# A minibinder against the LprI-like domain of a Photobacterium protein

The starting design was a 91-residue minibinder set against the lysozyme inhibitor LprI-like N-terminal domain-containing protein of Photobacterium. All structures and binding effects described here were predicted by computation, not measured in a laboratory.

Target sequence: MKKLCLISGLLVSSSAMATAQTTKVDCDNAYTTIEINQCAENKFDAANQQLQQYLAQAIKQNSTDKQLIDAIKNAQKQWLQYQKEECNAVYTQWQQGTIRGVMALSCKLALTQQRTLTIWDNYLRPMDSSAAVLPKPVVDAY

Starting binder: SLARLERGLEALERNPRDADALRDIGESIEELDRRGVMPSSALFRLADAVETVDSIVAGYLRGIARAEDHEADADADFEAAMEFLIRKVER

Backbone model:
């Protein structure tokens, strides 16, 4: 059967993928433009993963309220467009060498951290003294 | 001068949002760099002090502190990074 053959073929690939991860960019020692930009992207990617985690928890805690879930998702869709356009404006403003990419990522990180805080404050902050399911997110100062 | 740089770094380490300290540090580092003296230890201290203000720009500052050769754009890029930080803390 074609499905069984495909499954056996994929088993070899999973083992090979583990060995394909050789040395990664060491962000504690990054100094080239390529390394610096990659490490800035990694910071933004981590913040974006955190936002997705907090959104998923907000939706989960309101799983019986379809109208609220739809409103949260629609607000998130509009926020994503705002983030892209605002940080494109920052990129456009700062036309210096390679630094403009760093500044655009700084913009995206800041907006993403602020959005995660808004999601936490609106949907995940306990109304009593109980512990939050997810901690109040850390935001770069201001 | 080195004294101005040290005072700026001490001030920024007490208050990461001290815009005047950022200006003093930026101008002092640019002056030293024009004289062929890149103060890598000052760049690391600056990055540590502004980590909570902008962790991505802090990473950039550490990157240029590690580099032995600076690209032709490095002075303009550093000046822009400092202005970006100053605008952020003055917000």
């Amino acid at each position: 059967m074609k499905k069984l053959c495909l499954i056996s073929g994929l088993l070899v690939s999973s083992s090979a993928m583990a060995t394909a991860q050789t040395t990664k960019v060491d962000c504690d020692n990054a100094y080239t433009t390529i390394e610096i930009n990659q490490c800035a992207e990694n910071k933004f990617d981590a913040a974006n993963q955190q936002l997705q985690q907090y959104l998923a928890q907000a939706i989960k805690q309101n799983s019986t309220d379809k109208q609220l879930i739809d409103a949260i998702k629609n607000a998130q869709k509009q926020w994503l467009q705002y983030q892209k356009e605002e940080c494109n404006a920052v990129y456009t403003q700062w036309q210096q060498g390679t630094i403009r990419g760093v500044m655009a990522l700084s913009c995206k990180l800041a907006l993403t951290q602020q959005r995660t805080l808004t999601i936490w404050d609106n949907y995940l902050r306990p109304m009593d003294s109980s512990a939050a399911v997810l901690p109040k997110p850390v935001v770069d100062a201001y | 001068s080195l004294a101005r740089l040290e005072r700026g770094l001490e001030a920024l380490e007490r208050n990461p949002r001290d815009a005047d300290a950022l200006r003093d540090i930026g101008e002092s580092i640019e002056e030293l760099d024009r004289r062929g003296v890149m103060p890598s230890s000052a760049l690391f201290r600056l990055a540590d002090a502004v980590e909570t203000v902008d962790s991505i720009v802090a990473g950039y500052l550490r990157g240029i502190a590690r580099a032995e050769d600076h690209e032709a754009d490095a002075d303009a890029d550093f000046e822009a990074a400092m202005e970006f930080l100053i605008r952020k803390v003055e917000r």

From binder helix 4, Ile56 and Tyr60 lay against largely hydrophobic target helices, while Arg66 reached the target loop around Asn29. Binder helix 5 gathered around target Trp94, and binder residues 52 to 55 formed hydrogen bonds with target Ser106, Asp140 and Ala141. Each candidate carried one substitution in the parent, the best design up to that point.

## The start of helix 4

The first candidate changed Thr52 to Ser in binder helix 3, where threonine shared a backbone-to-backbone hydrogen bond with target Ala141. Relative to the parent, it probably bound about the same and was not kept. The bond persisted, as suits a contact that uses no side-chain atoms.

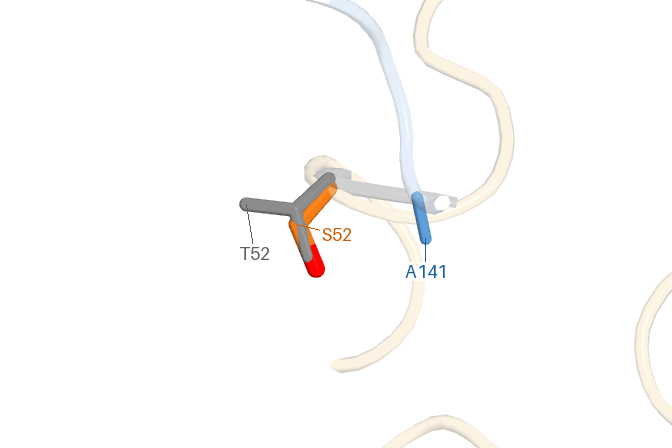
Thr52 to Ser beside target Ala141, with the old side chain gray, the new one orange and the target blue. Throughout, dashed lines are the polar contacts of just the one model drawn; some don't hold up in repeat predictions, and the text doesn't count them.

Gly59 to Gln added a side chain where helix 4 grazed target Lys43. In terms of predicted binding, this made the candidate far inferior to the parent. No reliable bound arrangement emerged; perhaps the helix lay too close to the target to accommodate glutamine.

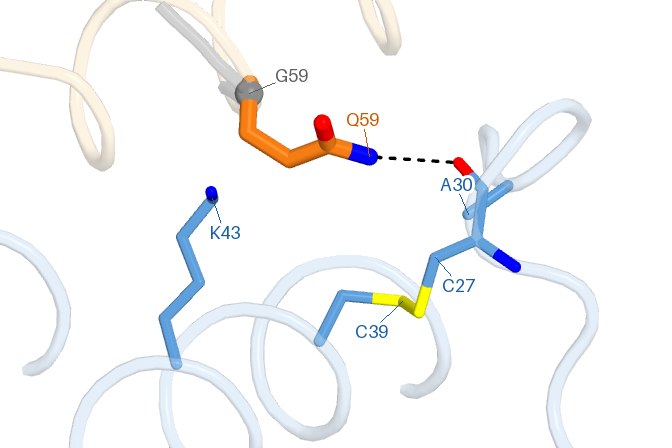
Gly59 to Gln, with target Cys27, Ala30, Cys39 and Lys43.

Ser55 to Gly altered a helix 4 residue whose backbone and side chain both hydrogen-bonded to target Asp140. The substitution weakened predicted affinity. Glycine only brushed target Lys43, and a new salt bridge from binder Glu51 to that lysine apparently could not replace the lost bonds.

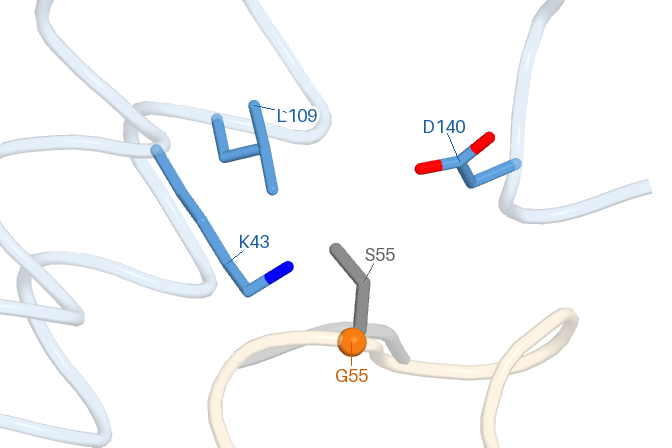
Ser55 to Gly, with target Lys43, Leu109 and Asp140.

## The polar borders of the interface

Lys88 to Glu reversed a charge on helix 5, where lysine had made glancing contact with target Ser106. In the model, this appeared to leave the candidate far worse at binding. It could not be placed with confidence, and the faint original contact did not explain so large a loss.

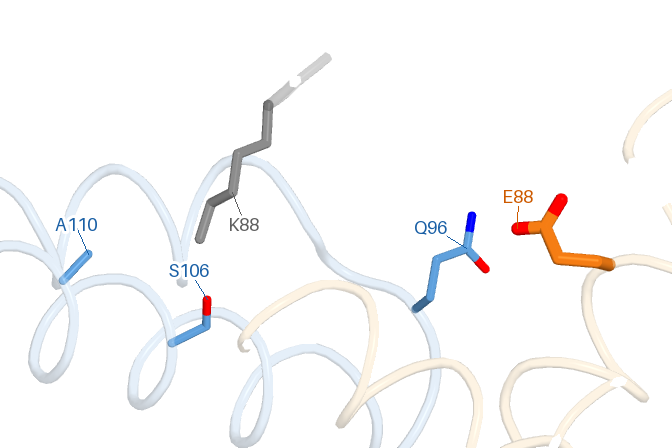
Lys88 to Glu laid onto the parent's pose, with target Gln96, Ser106 and Ala110.

Arg66 to Ala shortened a helix 4 side chain that hydrogen-bonded to the backbone of target Asp28 and Ala30 and rested against Asn29. Relative to the parent, the candidate was predicted to bind far worse. Alanine touched target Tyr31 instead. The loop's backbone oxygens probably needed arginine's reach and hydrogen-bond donors.

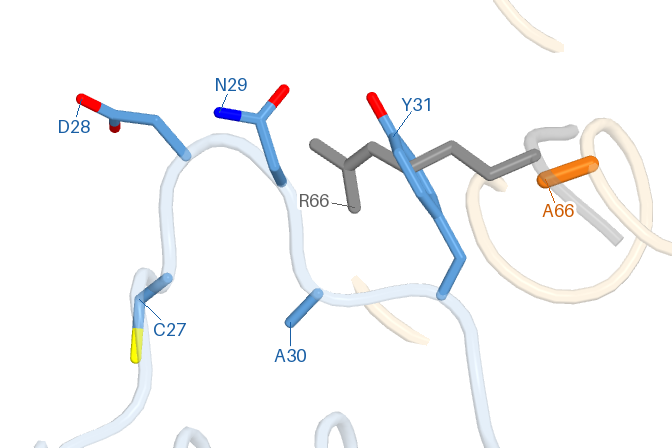
Arg66 to Ala, with target residues Cys27 through Tyr31.

Thr52 to Ile put a hydrophobic side chain at the backbone link to target Ala141. For modelled binding, this presumably left the candidate on par with the parent, which was retained. The link again survived, suggesting that side-chain identity mattered little here.

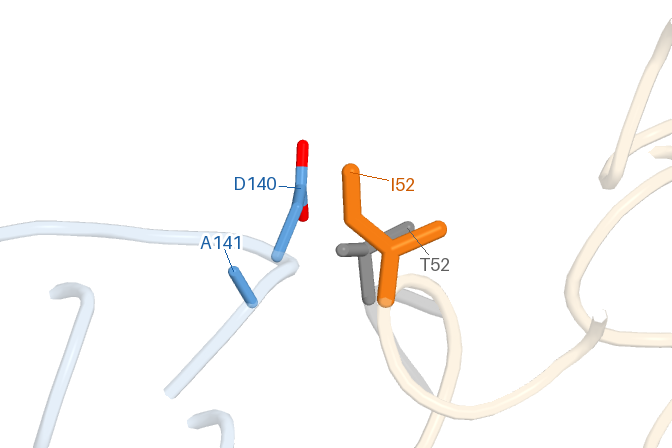
Thr52 to Ile, with target Asp140 and Ala141.

Lys88 to Pro replaced the lysine that skimmed target Ser106. The substitution sharply weakened predicted affinity, and no dependable pose remained. Proline may have disturbed helix 5, although the similar result with glutamate suggested that lysine itself contributed something.

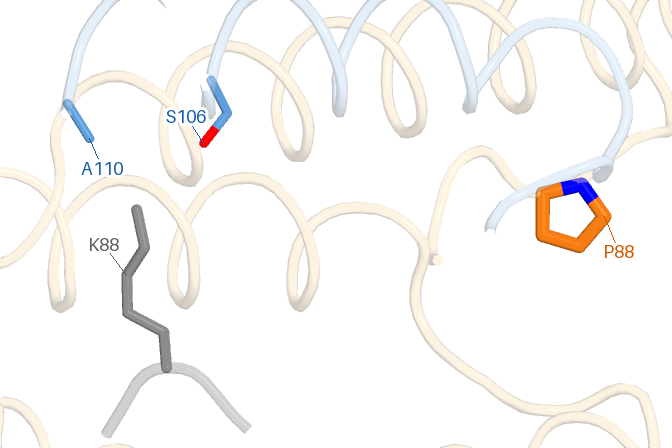
Lys88 to Pro laid onto the parent's pose, with target Ser106 and Ala110.

Asp54 to Ala removed a binder loop carboxylate that hydrogen-bonded to target Ser106. In the model, the candidate appeared far worse at binding. Its placement became uncertain, possibly because that bond had helped position the entrance to helix 4.

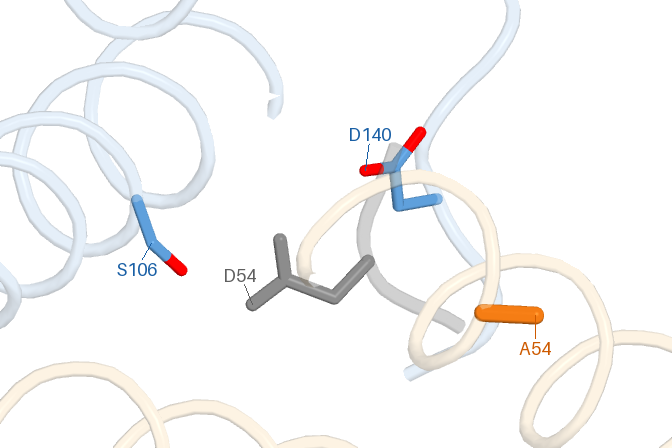
Asp54 to Ala laid onto the parent's pose, with target Ser106 and Asp140.

## Around the target's aromatic residues

Phe84 to Val exchanged a helix 5 ring lying against target Trp94, Met103 and Ser106 for a small branched group. Compared with the parent, the candidate was expected to bind worse. Valine reached only Met103, and binder Glu83 and Arg87 lost Trp94, although binder Tyr60 gained target Val102. The broad ring had probably held this patch together.

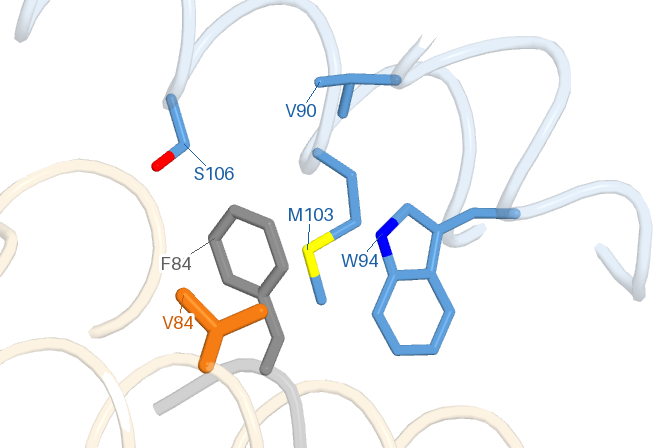
Phe84 to Val, with target Val90, Trp94, Met103 and Ser106.

Arg17 to Met changed a binder loop residue that leaned on target Tyr142. In terms of computed binding, the candidate was about level with the parent and was not adopted. Methionine kept the contact, which presumably depended more on a long side chain than on charge.

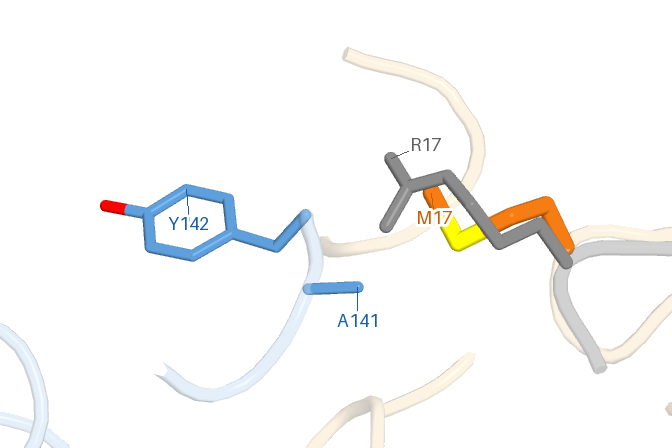
Arg17 to Met, with target Ala141 and Tyr142.

Ala76 to Phe enlarged a binder loop residue that scarcely met target Gln96. This improved predicted affinity, and the candidate became the parent. The ring settled against target Tyr31, Thr32, Thr33 and Ile36. Binder Arg66 and His70 also gained Tyr31, and binder Tyr60 gained target Val102. The newly buried surface probably outweighed the lost contacts of binder Asp77 with target Ile99 and binder Arg87 with target Trp94.

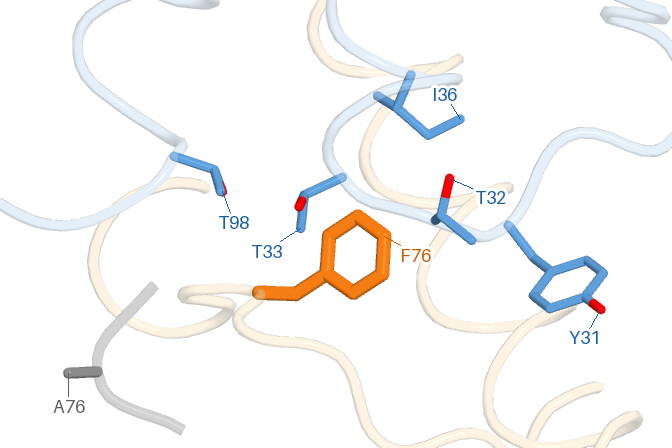
Ala76 to Phe, the old binder laid onto the new pose, with target Tyr31, Thr32, Thr33 and Ile36.

Phe84 to Asp put a charge in place of the ring covering target Trp94, Met103 and Ser106. In the model, binding appeared worse than in the new parent. Aspartate kept Trp94 and Met103 but lost Ser106, to which binder Lys88 now hydrogen-bonded. Like valine, it probably covered too little surface, and its charge was poorly suited to nonpolar neighbours.

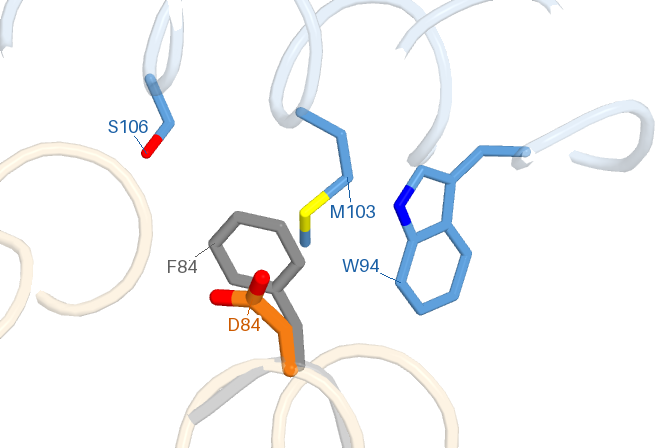
Phe84 to Asp, with target Trp94, Met103 and Ser106.

## Helix 4 opposite target Tyr31

Ala67 to Phe introduced a ring where helix 4 lightly touched target Tyr31. Relative to the parent, the candidate was predicted to bind worse. The ring lay against Tyr31 and binder Arg17 bonded to the backbone of target Ala141, but binder Ser55 lost a hydrogen bond to target Asp140. The bulk may have shifted the helix.

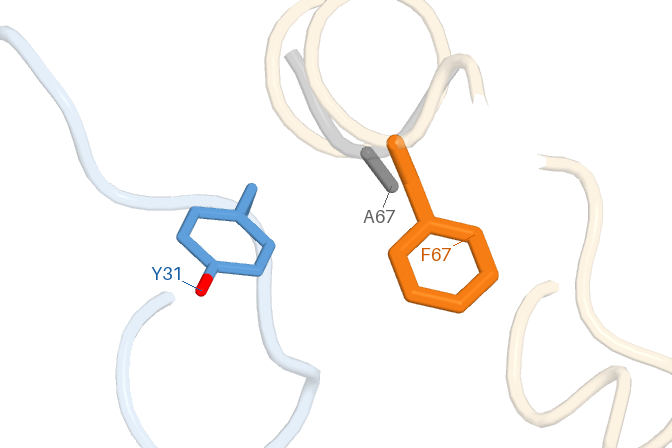
Ala67 to Phe, with target Tyr31.

Gly63 to Ile placed a branched side chain where helix 4 just met target Ala30, Tyr31 and Ile36. For modelled binding, this made the candidate far inferior to the parent. Isoleucine pressed against those residues, binder Ala67 gained Tyr31, and binder Arg66 bonded to the backbone of target Cys27. However, binder Ser55 and Asp75 lost hydrogen bonds to target Asp140 and Thr98, respectively, and binder Phe76 left Tyr31. Isoleucine probably acted as a wedge.

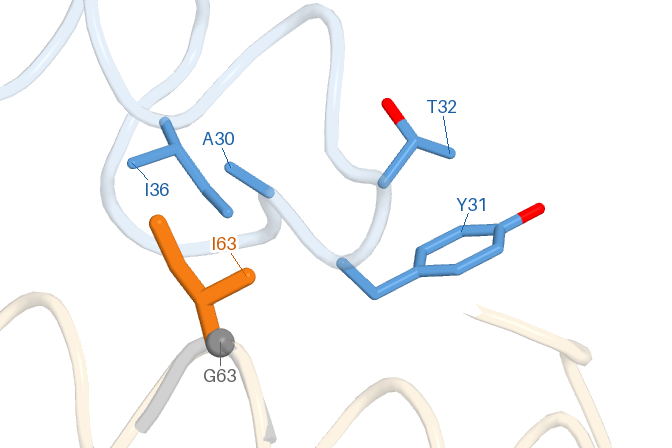
Gly63 to Ile, with target Ala30, Tyr31, Thr32 and Ile36.

Gly63 to Tyr set a ring at the same light contact with target Ala30, Tyr31 and Ile36. The substitution greatly weakened predicted affinity. Tyrosine met target Ala30, Ile36 and Cys39, and binder Asp77 regained target Ile99, but binder Tyr60 lost Ile36 and binder Phe76 lost target Tyr31 and Thr32. Bulk here again seemed to displace neighbouring contacts.

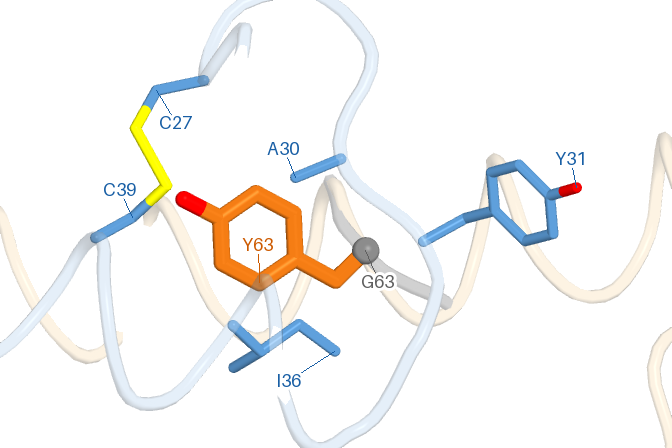
Gly63 to Tyr, with target Ala30, Tyr31, Ile36 and Cys39.

## Around target Ser106

Asp54 to Thr replaced the carboxylate that bonded to target Ser106 but lay near the like charge of target Asp140. In the model, this appeared to leave the candidate far worse at binding, with no well-defined pose. Together with the alanine result, this suggested that aspartate's hydrogen-bonding geometry was worth more than any relief from repulsion.

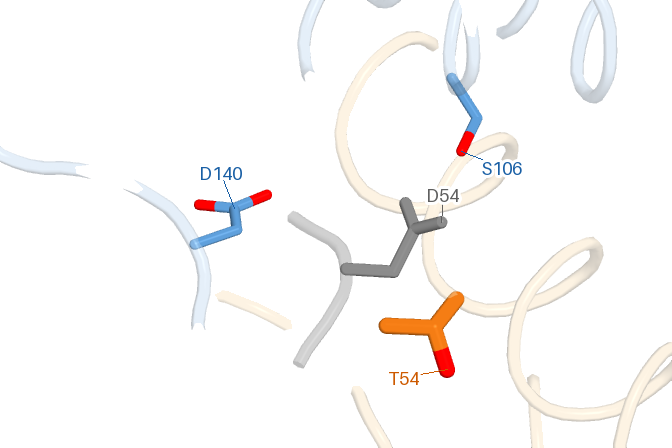
Asp54 to Thr laid onto the parent's pose, with target Ser106 and Asp140.

Val57 to Met lengthened a helix 4 residue that had no consistent target contact. Relative to the parent, the candidate was predicted to bind better, and it was kept. Methionine grazed target Ile99, Val102 and Ser106, and binder Lys88 gained a hydrogen bond to Ser106. Binder Asp75 lost its backbone bond to target Thr98, and binder Ala80 left target Trp94. The flexible chain may have filled a gap, but such light contacts did not fully explain the gain.

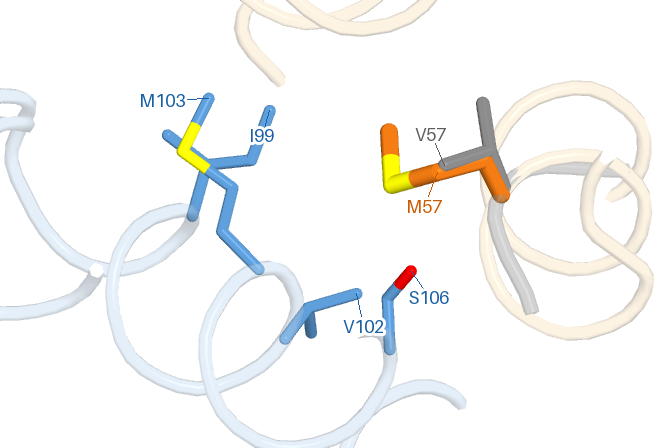
Val57 to Met, with target Ile99, Val102, Met103 and Ser106.

## The whole interface

The best design carried Ala76 to Phe and Val57 to Met. It was predicted to bind far better than the starting design, with a confidently modelled interface.

Final binder: SLARLERGLEALERNPRDADALRDIGESIEELDRRGVMPSSALFRLADAVETVDSIMAGYLRGIARAEDHEADADFDFEAAMEFLIRKVER

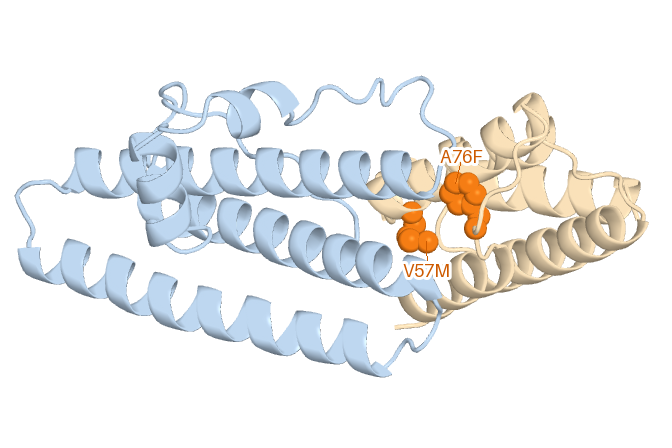
The final complex, with the target pale blue, the binder pale orange and the substituted Met57 and Phe76 as orange spheres.

The predictions favored a hydrophobic centre framed by hydrogen bonds. Binder Ile56 and Tyr60, never varied, lay on the target helices. An aromatic ring was preferred at binder position 76, against target Tyr31 and Ile36, and at 84, against target Trp94 and Met103, while methionine suited position 57. The favored polar anchors were binder Asp54 and Lys88 at target Ser106, binder Ser55 at target Asp140, and binder Arg66 at the backbone of target Asp28 and Ala30. Binder positions 17 and 52 tolerated the substitutions tried.

The predictions disfavored replacing those anchors, shrinking Phe84, or adding bulk along helix 4 at Gly59, Gly63 and Ala67, where small residues probably let the binder lie close to the target.